Our starting design is a minibinder of 65 residues, modelled with its strands lying against a largely helical face of large ribosomal subunit protein uL6, and with a helix and loops extending the contact.

The target sequence is: MSRIGKNPIVMPAGVTAKFENGLLTVNGPKGALTQEVNSVIGVNIEGQTLSFVIAKETADSNAKHGLYRALANNMVKGVSEGFKKTLLVSGVGYKVAVQGNKLVMNLGLSHPVELEIPQGLQVACPNTTEINVTGIDKQAVGQFASKIKFTRPVEPYHGYGIRYADQVVVRKVGKTAGKGKK

The starting binder sequence is: MKRYFLYKIVGNKLYSKEISEKMAKFFEKIFKEVGLEVSEDDKDGKTITELFVDDIMVKIVEENQ

Backbone model:
């Protein structure tokens, strides 16, 4: 039994869940998400509390227990708050823009990189060096953000590339030049 | 004496594989970048740490000698 799996989820106001025929459905202000749940894991919904139990012990039931609870927590947060991942682009001549349903990136390669924006996600470029990925499905947001980042990952020598906005980039520069804080 | 396992859930199926320490540290680094949930438990002479992001979990089992 996973410790995460035992931890009940308290759904905020405006979020509801139902579990029918092995399918968990979570509805909220921003939309609805569904997730198949393996029959070895039971789903309990009591008021605004969503919890998971092991209904059948198997070799994998502990892992399934924790993973289904973690996914459900993301579903609750997604349909209530949504998810957003911001990426920053650094490099001479590097630029990004949304063109139709594609993210188009000029990253110093022989030609632009074009990524189709998956359904259910919104991508915006507030400027030529910033990319915002939003949606209610955390995994979808993260997967697309990761695909963008790994097109040209930030390198330590010049700091050129794509990084998450909340990522700390350690650079090898003259650190004493920055000590002045002036 | 640590063992590392990677789990991924796809629909109603679970996939698992034992992985190297190097690979586990790579996943841990990525997980910290995207927000991770951590669980720790001591049971039956083992310390079990579970690192969750989305449909993926890395399990770290430290056995008593």
């Amino acid at each position: 039994m996973s410790r995460i799996g035992k931890n009940p989820i308290v759904m905020p106001a405006g979020v509801t869940a139902k579990f029918e025929n092995g399918l968990l459905t979570v509805n909220g202000p921003k939309g609805a998400l569904t997730q198949e749940v393996n029959s070895v894991i039971g789903v309990n919904i009591e008021g605004q509390t969503l919890s998971f139990v092991i209904a059948k012990e198997t070799a994998d039931s502990n892992a399934k227990h924790g993973l289904y609870r973690a996914l459900a927590n993301n579903m609750v947060k997604g349909v209530s708050e949504g998810f957003k991942k911001t990426l920053l682009v650094s490099g001479v001549g590097y630029k990004v823009a949304v063109q139709g349903n594609k993210l188009v990136m000029n990253l110093g390669l022989s030609h632009p990189v074009e990524l189709e924006i998956p359904q259910g996600l919104q991508v915006a470029c507030p400027n030529t060096t910033e990319i915002n990925v939003t949606g209610i499905d955390k995994q979808a947001v993260g997967q697309f953000a990761s695909k963008i980042k790994f097109t040209r990952p930030v390198e330590p020598y010049h700091g050129y590339g794509i990084r998450y906005a909340d990522q700390v980039v350690v650079r090898k520069v003259g650190k004493t030049a920055g000590k002045g804080k002036k | 004496m640590k063992r590392y396992f990677l789990y991924k859930i796809v629909g109603n199926k679970l996939y698992s594989k034992e992985i190297s320490e190097k690979m586990a540290k790579f996943f841990e680094k990525i997980f910290k970048e995207v927000g991770l949930e951590v669980s720790e438990d001591d049971k039956d002479g083992k310390t079990i740490t579970e690192l969750f992001v989305d449909d993926i979990m890395v399990k770290i089992v430290e056995e008593n000698q």

All the structures and binding effects we discuss are computed, and none is measured in a laboratory.

Binder F52 rests on target I4, G66, L67 and A70, while binder I9 and M57 also meet target L67, and binder L14 lies against target D60 and K64. Charged residues add salt bridges: binder E33 to target K149, binder E37 to target R69, binder D41 to target R3, and binder D54 to target K138. Each candidate makes one or more swaps in the best binder so far, which we call the parent, and is compared with it.

We begin with L14→E and V38→Y, a candidate that ranks far worse. In the parent, L14 on the second strand leans on target D60 and K64, and V38 on the third only grazes target I4. The variant has no reliable placement. A glutamate beside target D60 may be repelled, but the bulky tyrosine could also be responsible.

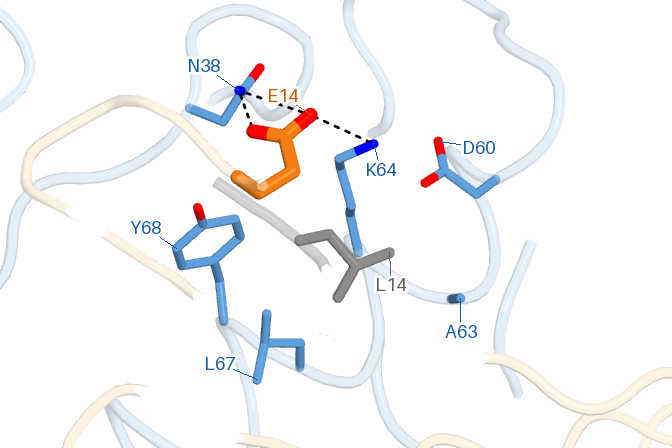
The L14→E swap near target D60, A63 and K64, with the old side chain in gray, the new one in orange and target residues in blue. The close-ups each come from a single predicted structure, whose polar contacts are dashed; the text follows the consensus of the predictions, so the two can differ.

Next is I9→L, which ranks about the same, so the parent stays. On the first strand, isoleucine touches target K64, L67 and Y68, whereas leucine keeps only Y68. Elsewhere, binder N12 loses a backbone hydrogen bond to target E36, binder G35 gains one to target K138, and packing is added against target A63 and I4. These changes may roughly cancel.

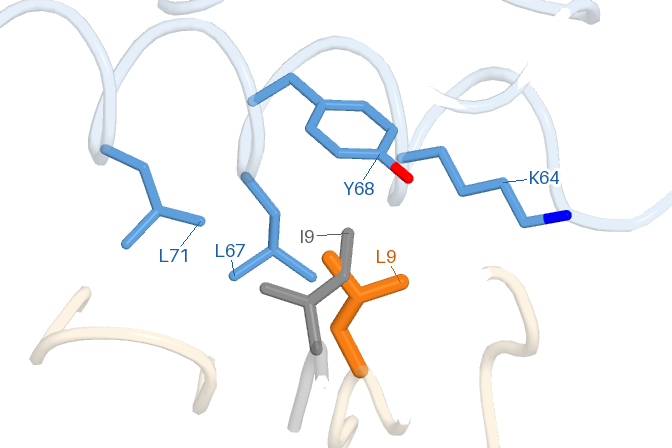
The I9→L swap beside target K64, L67, Y68 and L71.

At the same position, I9→W is predicted to destabilize the complex greatly. Where isoleucine fits against target K64, L67 and Y68, tryptophan leaves the binder without a convincing pose. Since leucine is tolerated, the likely difficulty is the size of the indole ring.

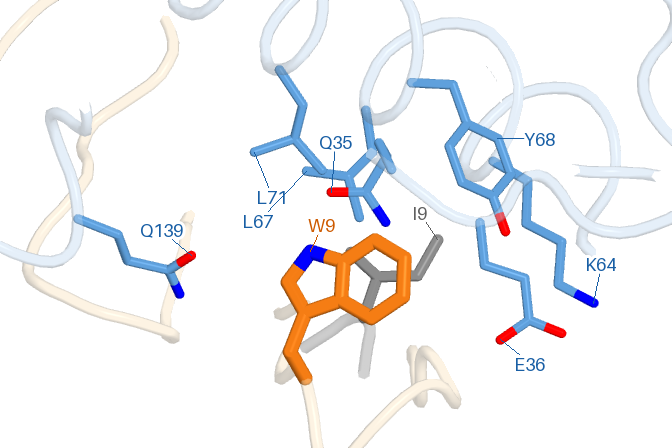
The I9→W swap, with target Q35, K64, L67 and Y68 among its neighbours.

Now we combine I9→L, V34→L and V38→S, and the result is a predicted gain. L9 sits against target L67 and Y68. In the binder's helix, position 34 trades packing on target Y164 for a backbone hydrogen bond to target K138. S38, like the valine, only skims target I4, but its neighbours E37 and S39 gain packing on target I4 and R3, respectively. The leucine at 9 is neutral alone, which points to the other swaps or to the combination. All three go forward in the new parent.

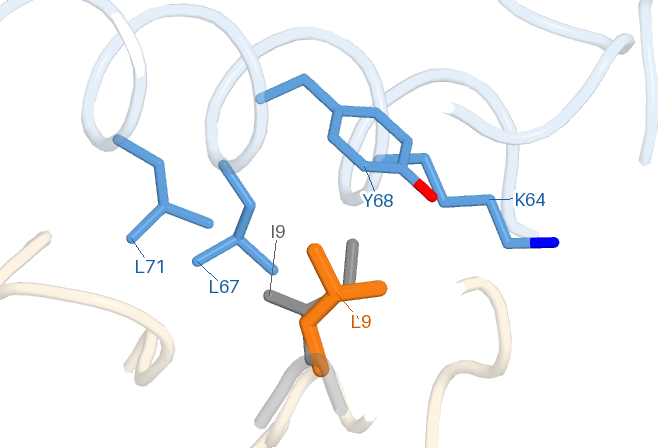
The I9→L swap of this candidate, among target K64, L67, Y68 and L71.

With L14→F, we have a candidate expected to be a much weaker binder. The leucine's fit against target D60 and K64 gives way to an uncertain arrangement. Phenylalanine is hydrophobic too, so this site seems to depend on shape, perhaps having no room for a rigid ring.

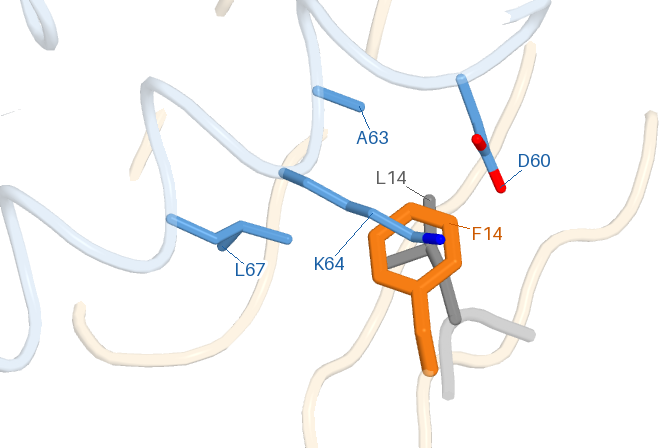
The L14→F swap next to target D60, A63, K64 and L67.

The pair F26→L and D54→E ranks worse. Position 26, in the binder's helix, has no lasting contact with the target as either residue. In the loop, D54 bridges to target K138 and lies against target Q139; glutamate keeps the packing and loses the bridge, although binder G35 gains a backbone hydrogen bond to that lysine. The lost bridge is a plausible cause, but this pair cannot separate the swaps.

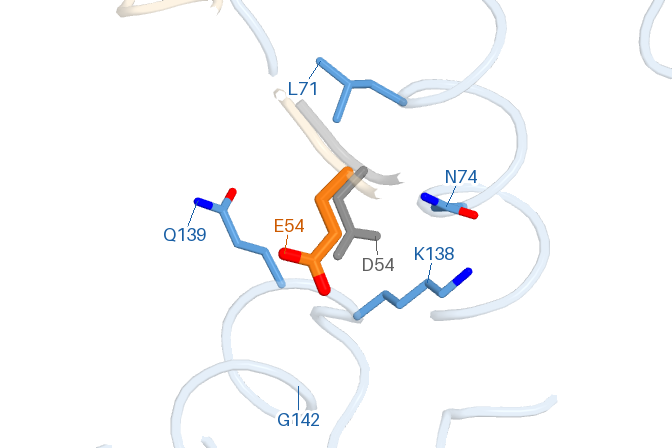
The D54→E swap near target K138, Q139 and G142.

What about I56→D? It is strongly disfavored by the calculation. This fifth-strand isoleucine only brushes target L67, and the variant cannot be placed with confidence, so direct contacts explain little. Aspartate is charged and a poor strand former, and may disturb the binder's own structure.

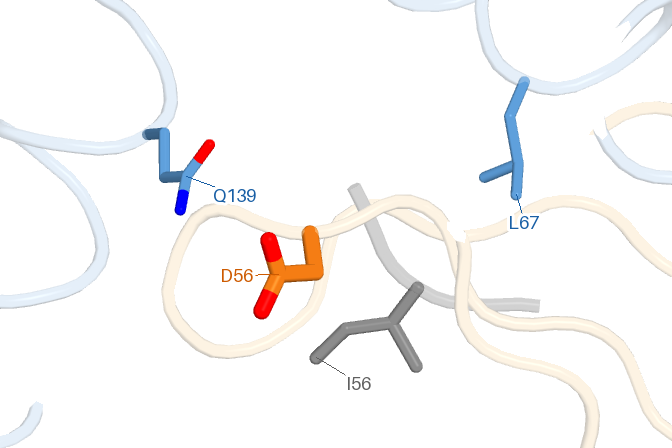
The I56→D variant laid onto the parent's pose, near target L67 and Q139.

Taking D54→E by itself gives a predicted loss. The salt bridge to target K138 and the packing on target Q139 disappear, leaving a faint touch on target G142. The binder also shifts, and its E37 stops packing against target I4. The charge is unchanged, so the shorter reach of aspartate appears to be what suits this site.

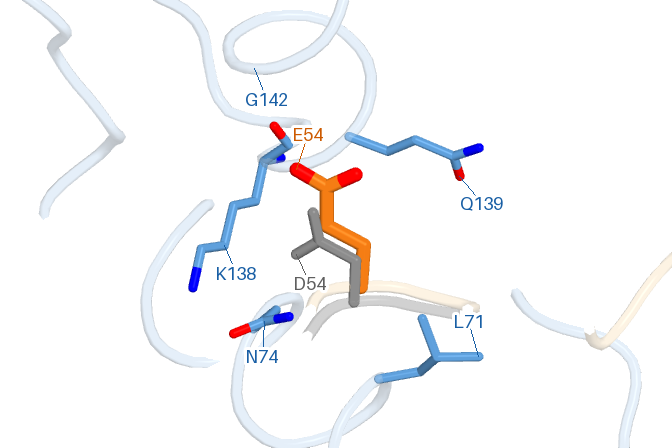
The D54→E swap alone, with target L71, K138, Q139 and G142.

Our next candidate carries Y7→V, N12→T and E33→L, and ranks far below the parent. There, first-strand Y7 lightly touches target A63, loop residue N12 has packing and a backbone hydrogen bond with target N38, and helical E33 makes a backbone hydrogen bond to target K85. No dependable pose emerges after the swaps, and we cannot assign the loss to any one of them.

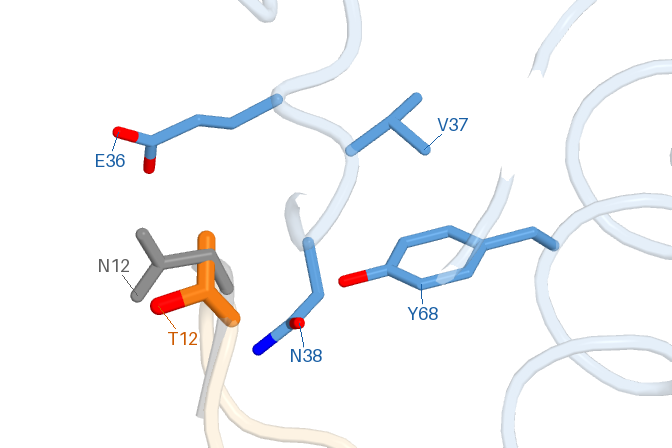
The N12→T swap beside target E36, V37, N38 and Y68.

On the third strand, E37→M is predicted to destabilize the complex. Glutamate both rests on target I4 and pairs with target R69. Methionine retains the former contact and reaches target A70, but cannot form a salt bridge. The extra nonpolar contact apparently does not repay the loss of the charge pair.

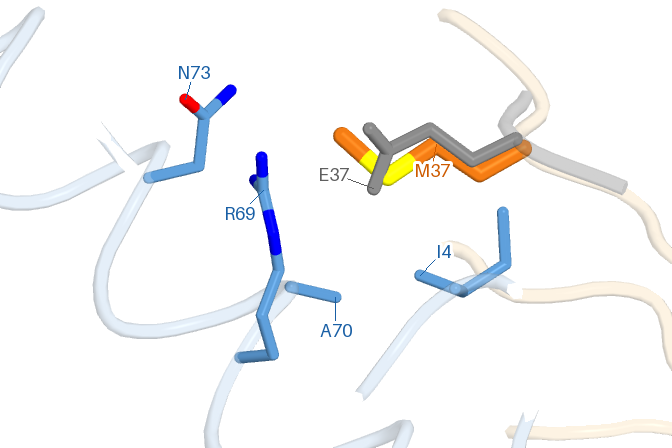
The E37→M swap among target I4, R69, A70 and N73.

Then comes G11→I, a large predicted loss. The glycine sits in the loop between the first two strands, just within reach of target Q35, E36 and Y68, and the variant finds no well-defined position. A branched side chain may crowd the target, or resist a turn that glycine makes easily.

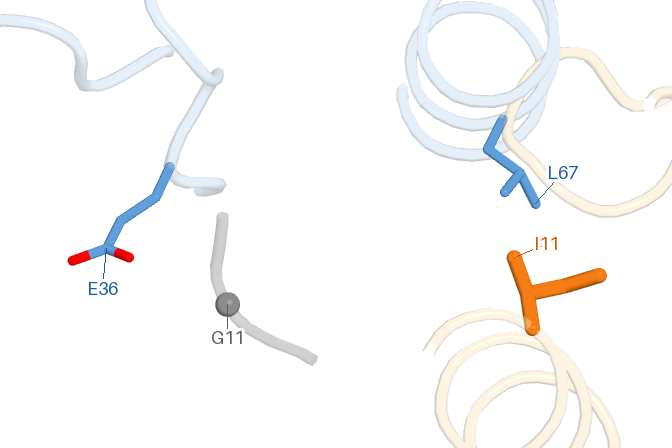
The G11→I variant overlaid on the parent's pose, with target E36 and L67.

The calculation heavily disfavors the following swap, E40→D. In this parent, the third-strand glutamate makes only marginal contact with target R3, and with aspartate the binder's placement becomes uncertain. So light a contact does not account for the result, though shorter reach or a lower preference for strands might.

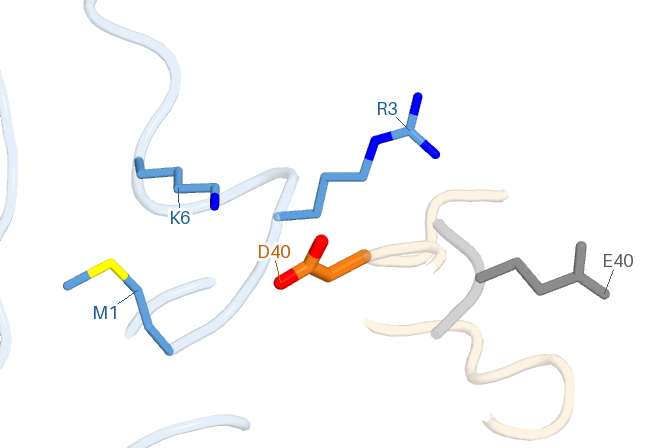
The E40→D variant laid onto the parent's pose, near target M1, R3 and K6.

Further along that strand, D42→E ranks better. Neither residue holds a steady contact with the target, but neighbouring binder D41 now packs against target R3. Any benefit seems indirect, perhaps because glutamate suits a strand better than aspartate does. E42 is carried into the new parent.

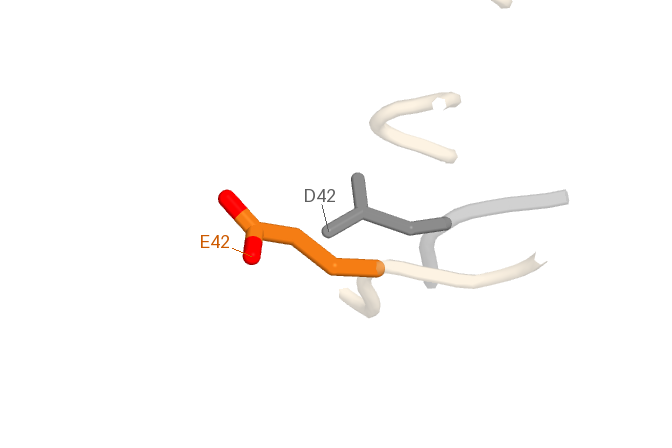
The D42→E swap, with no target residue close enough to be drawn.

Putting L14→R together with E40→D yields what is expected to be a far weaker binder. In the current parent, L14 lies on target D60 and K64, and E40 has a backbone hydrogen bond to target R3; the candidate has no trustworthy pose. Since E40→D is very costly alone, we learn little about the arginine.

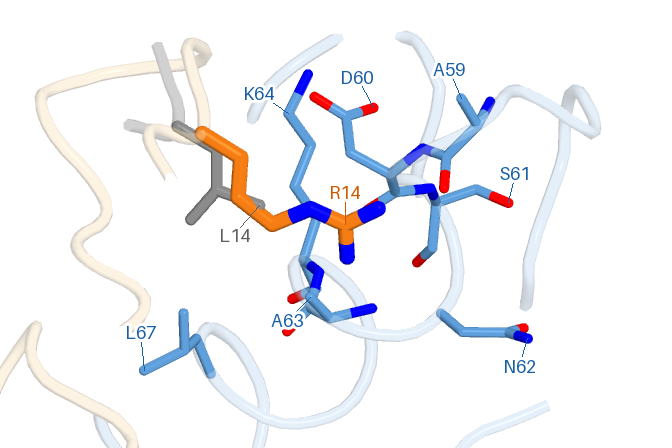
The L14→R swap overlaid on the parent's pose, near target D60, A63 and K64.

We turn to L9→I, L14→H and S38→E, which together rank much worse. The parent has L9 against target L67 and Y68, L14 against target D60 and K64, and S38 just reaching target I4. The variant's contacts cannot be read reliably. Isoleucine at 9 is acceptable in the starting design, so suspicion falls on the histidine or the glutamate, although neither is isolated.

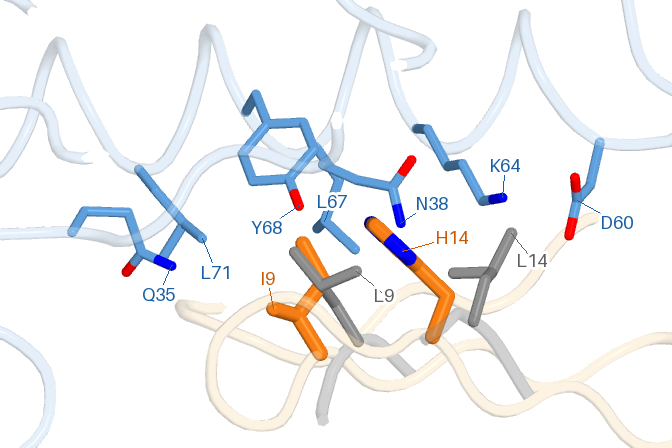
The L9→I and L14→H swaps, with target D60, K64, L67 and Y68.

The combination of V53→L and D55→N is strongly favored by the calculation, and becomes the parent. The local contacts hardly explain it: before and after, position 53 on the fourth strand grazes target K138, and loop position 55 brushes target L67, L71 and Q139. However, the pose shifts, and binder L34 gains packing on target Y164. Removing a charge near the target's leucines may help, as may a reshaped loop, but neither swap can take the credit alone.

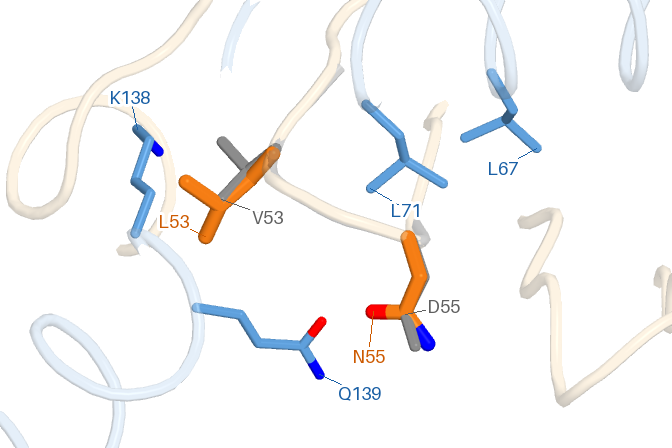
The D55→N and V53→L swaps near target L67, L71, K138 and Q139.

With E42→Y, the ranking is essentially unchanged, and we keep the parent. Tyrosine, like glutamate, makes no persistent contact with the target. This suggests that the earlier gain at 42 owes more to replacing aspartate than to any need for negative charge.

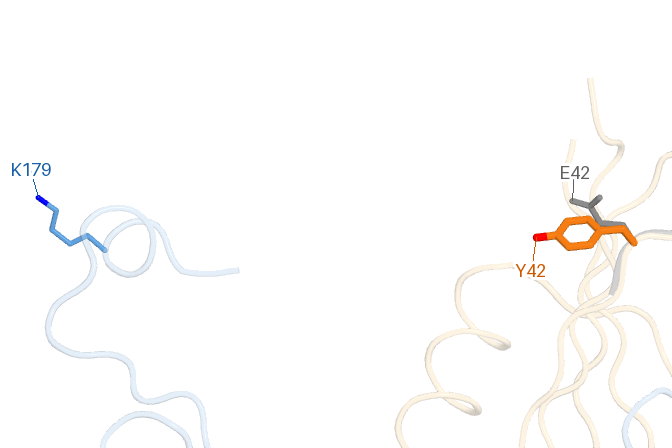
The E42→Y swap, with target K179 nearby.

Now consider E33→R with E37→D, which is predicted to destabilize the complex severely. In this parent, E33 has a salt bridge to target K149, packing on target Y164 and a backbone hydrogen bond to target K85. Arginine loses them all and merely skims target D166. At 37, aspartate gives up the packing on target I4 and the bridge to target R69, staying only loosely near them. Binder L34 also loses its hold on target K138 and Y164. Reversing one charge and shortening the reach of another could both contribute.

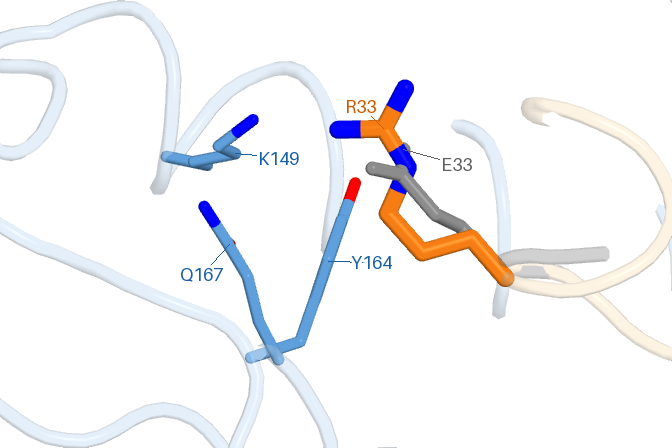
The E33→R swap beside target K149, Y164 and Q167.

The best design overall therefore carries I9→L, V34→L, V38→S, D42→E, V53→L and D55→N. It ranks far better than the start, and its interface is predicted with confidence.

Its sequence is: MKRYFLYKLVGNKLYSKEISEKMAKFFEKIFKELGLESSEDEKDGKTITELFLDNIMVKIVEENQ

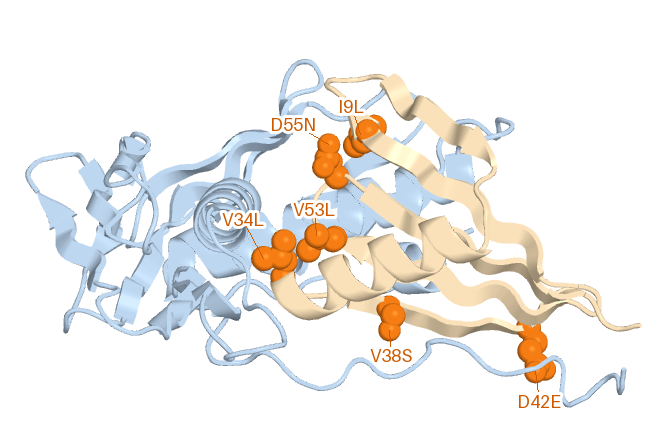
The whole final complex, with the target in pale blue, the binder in pale orange and the side chains that differ from the start as orange spheres.

So what does this target want from a binder? The predictions favor closely fitted nonpolar side chains along the target helix that holds A63 to A70. Binder F52 and M57 sit there, though neither is varied. Position 9 takes leucine or isoleucine, and position 14 does best with leucine among the residues tried. Tryptophan at 9 and phenylalanine at 14 are strongly disfavored.

Around that patch, the predictions favor acids of suitable length facing the target's basic residues: binder D54 for target K138, binder E37 for target R69, and binder E40 and D41 near target R3. Binder E33 probably belongs with them, opposite target K149, although it is only changed alongside other residues. Keeping the charge is not enough, since both lengthening D54 and shortening E40 bring predicted losses.

The calculation also favors keeping binder G11 and I56, despite their light contacts, and prefers glutamate to aspartate at 42, where tyrosine does about as well. L34 with S38, and L53 with N55, are supported only as parts of combinations. The changes to avoid are large rings at the aliphatic sites, a bulky residue in the glycine loop, aspartate at strand positions 40 and 56, and swaps that break the modelled salt bridges.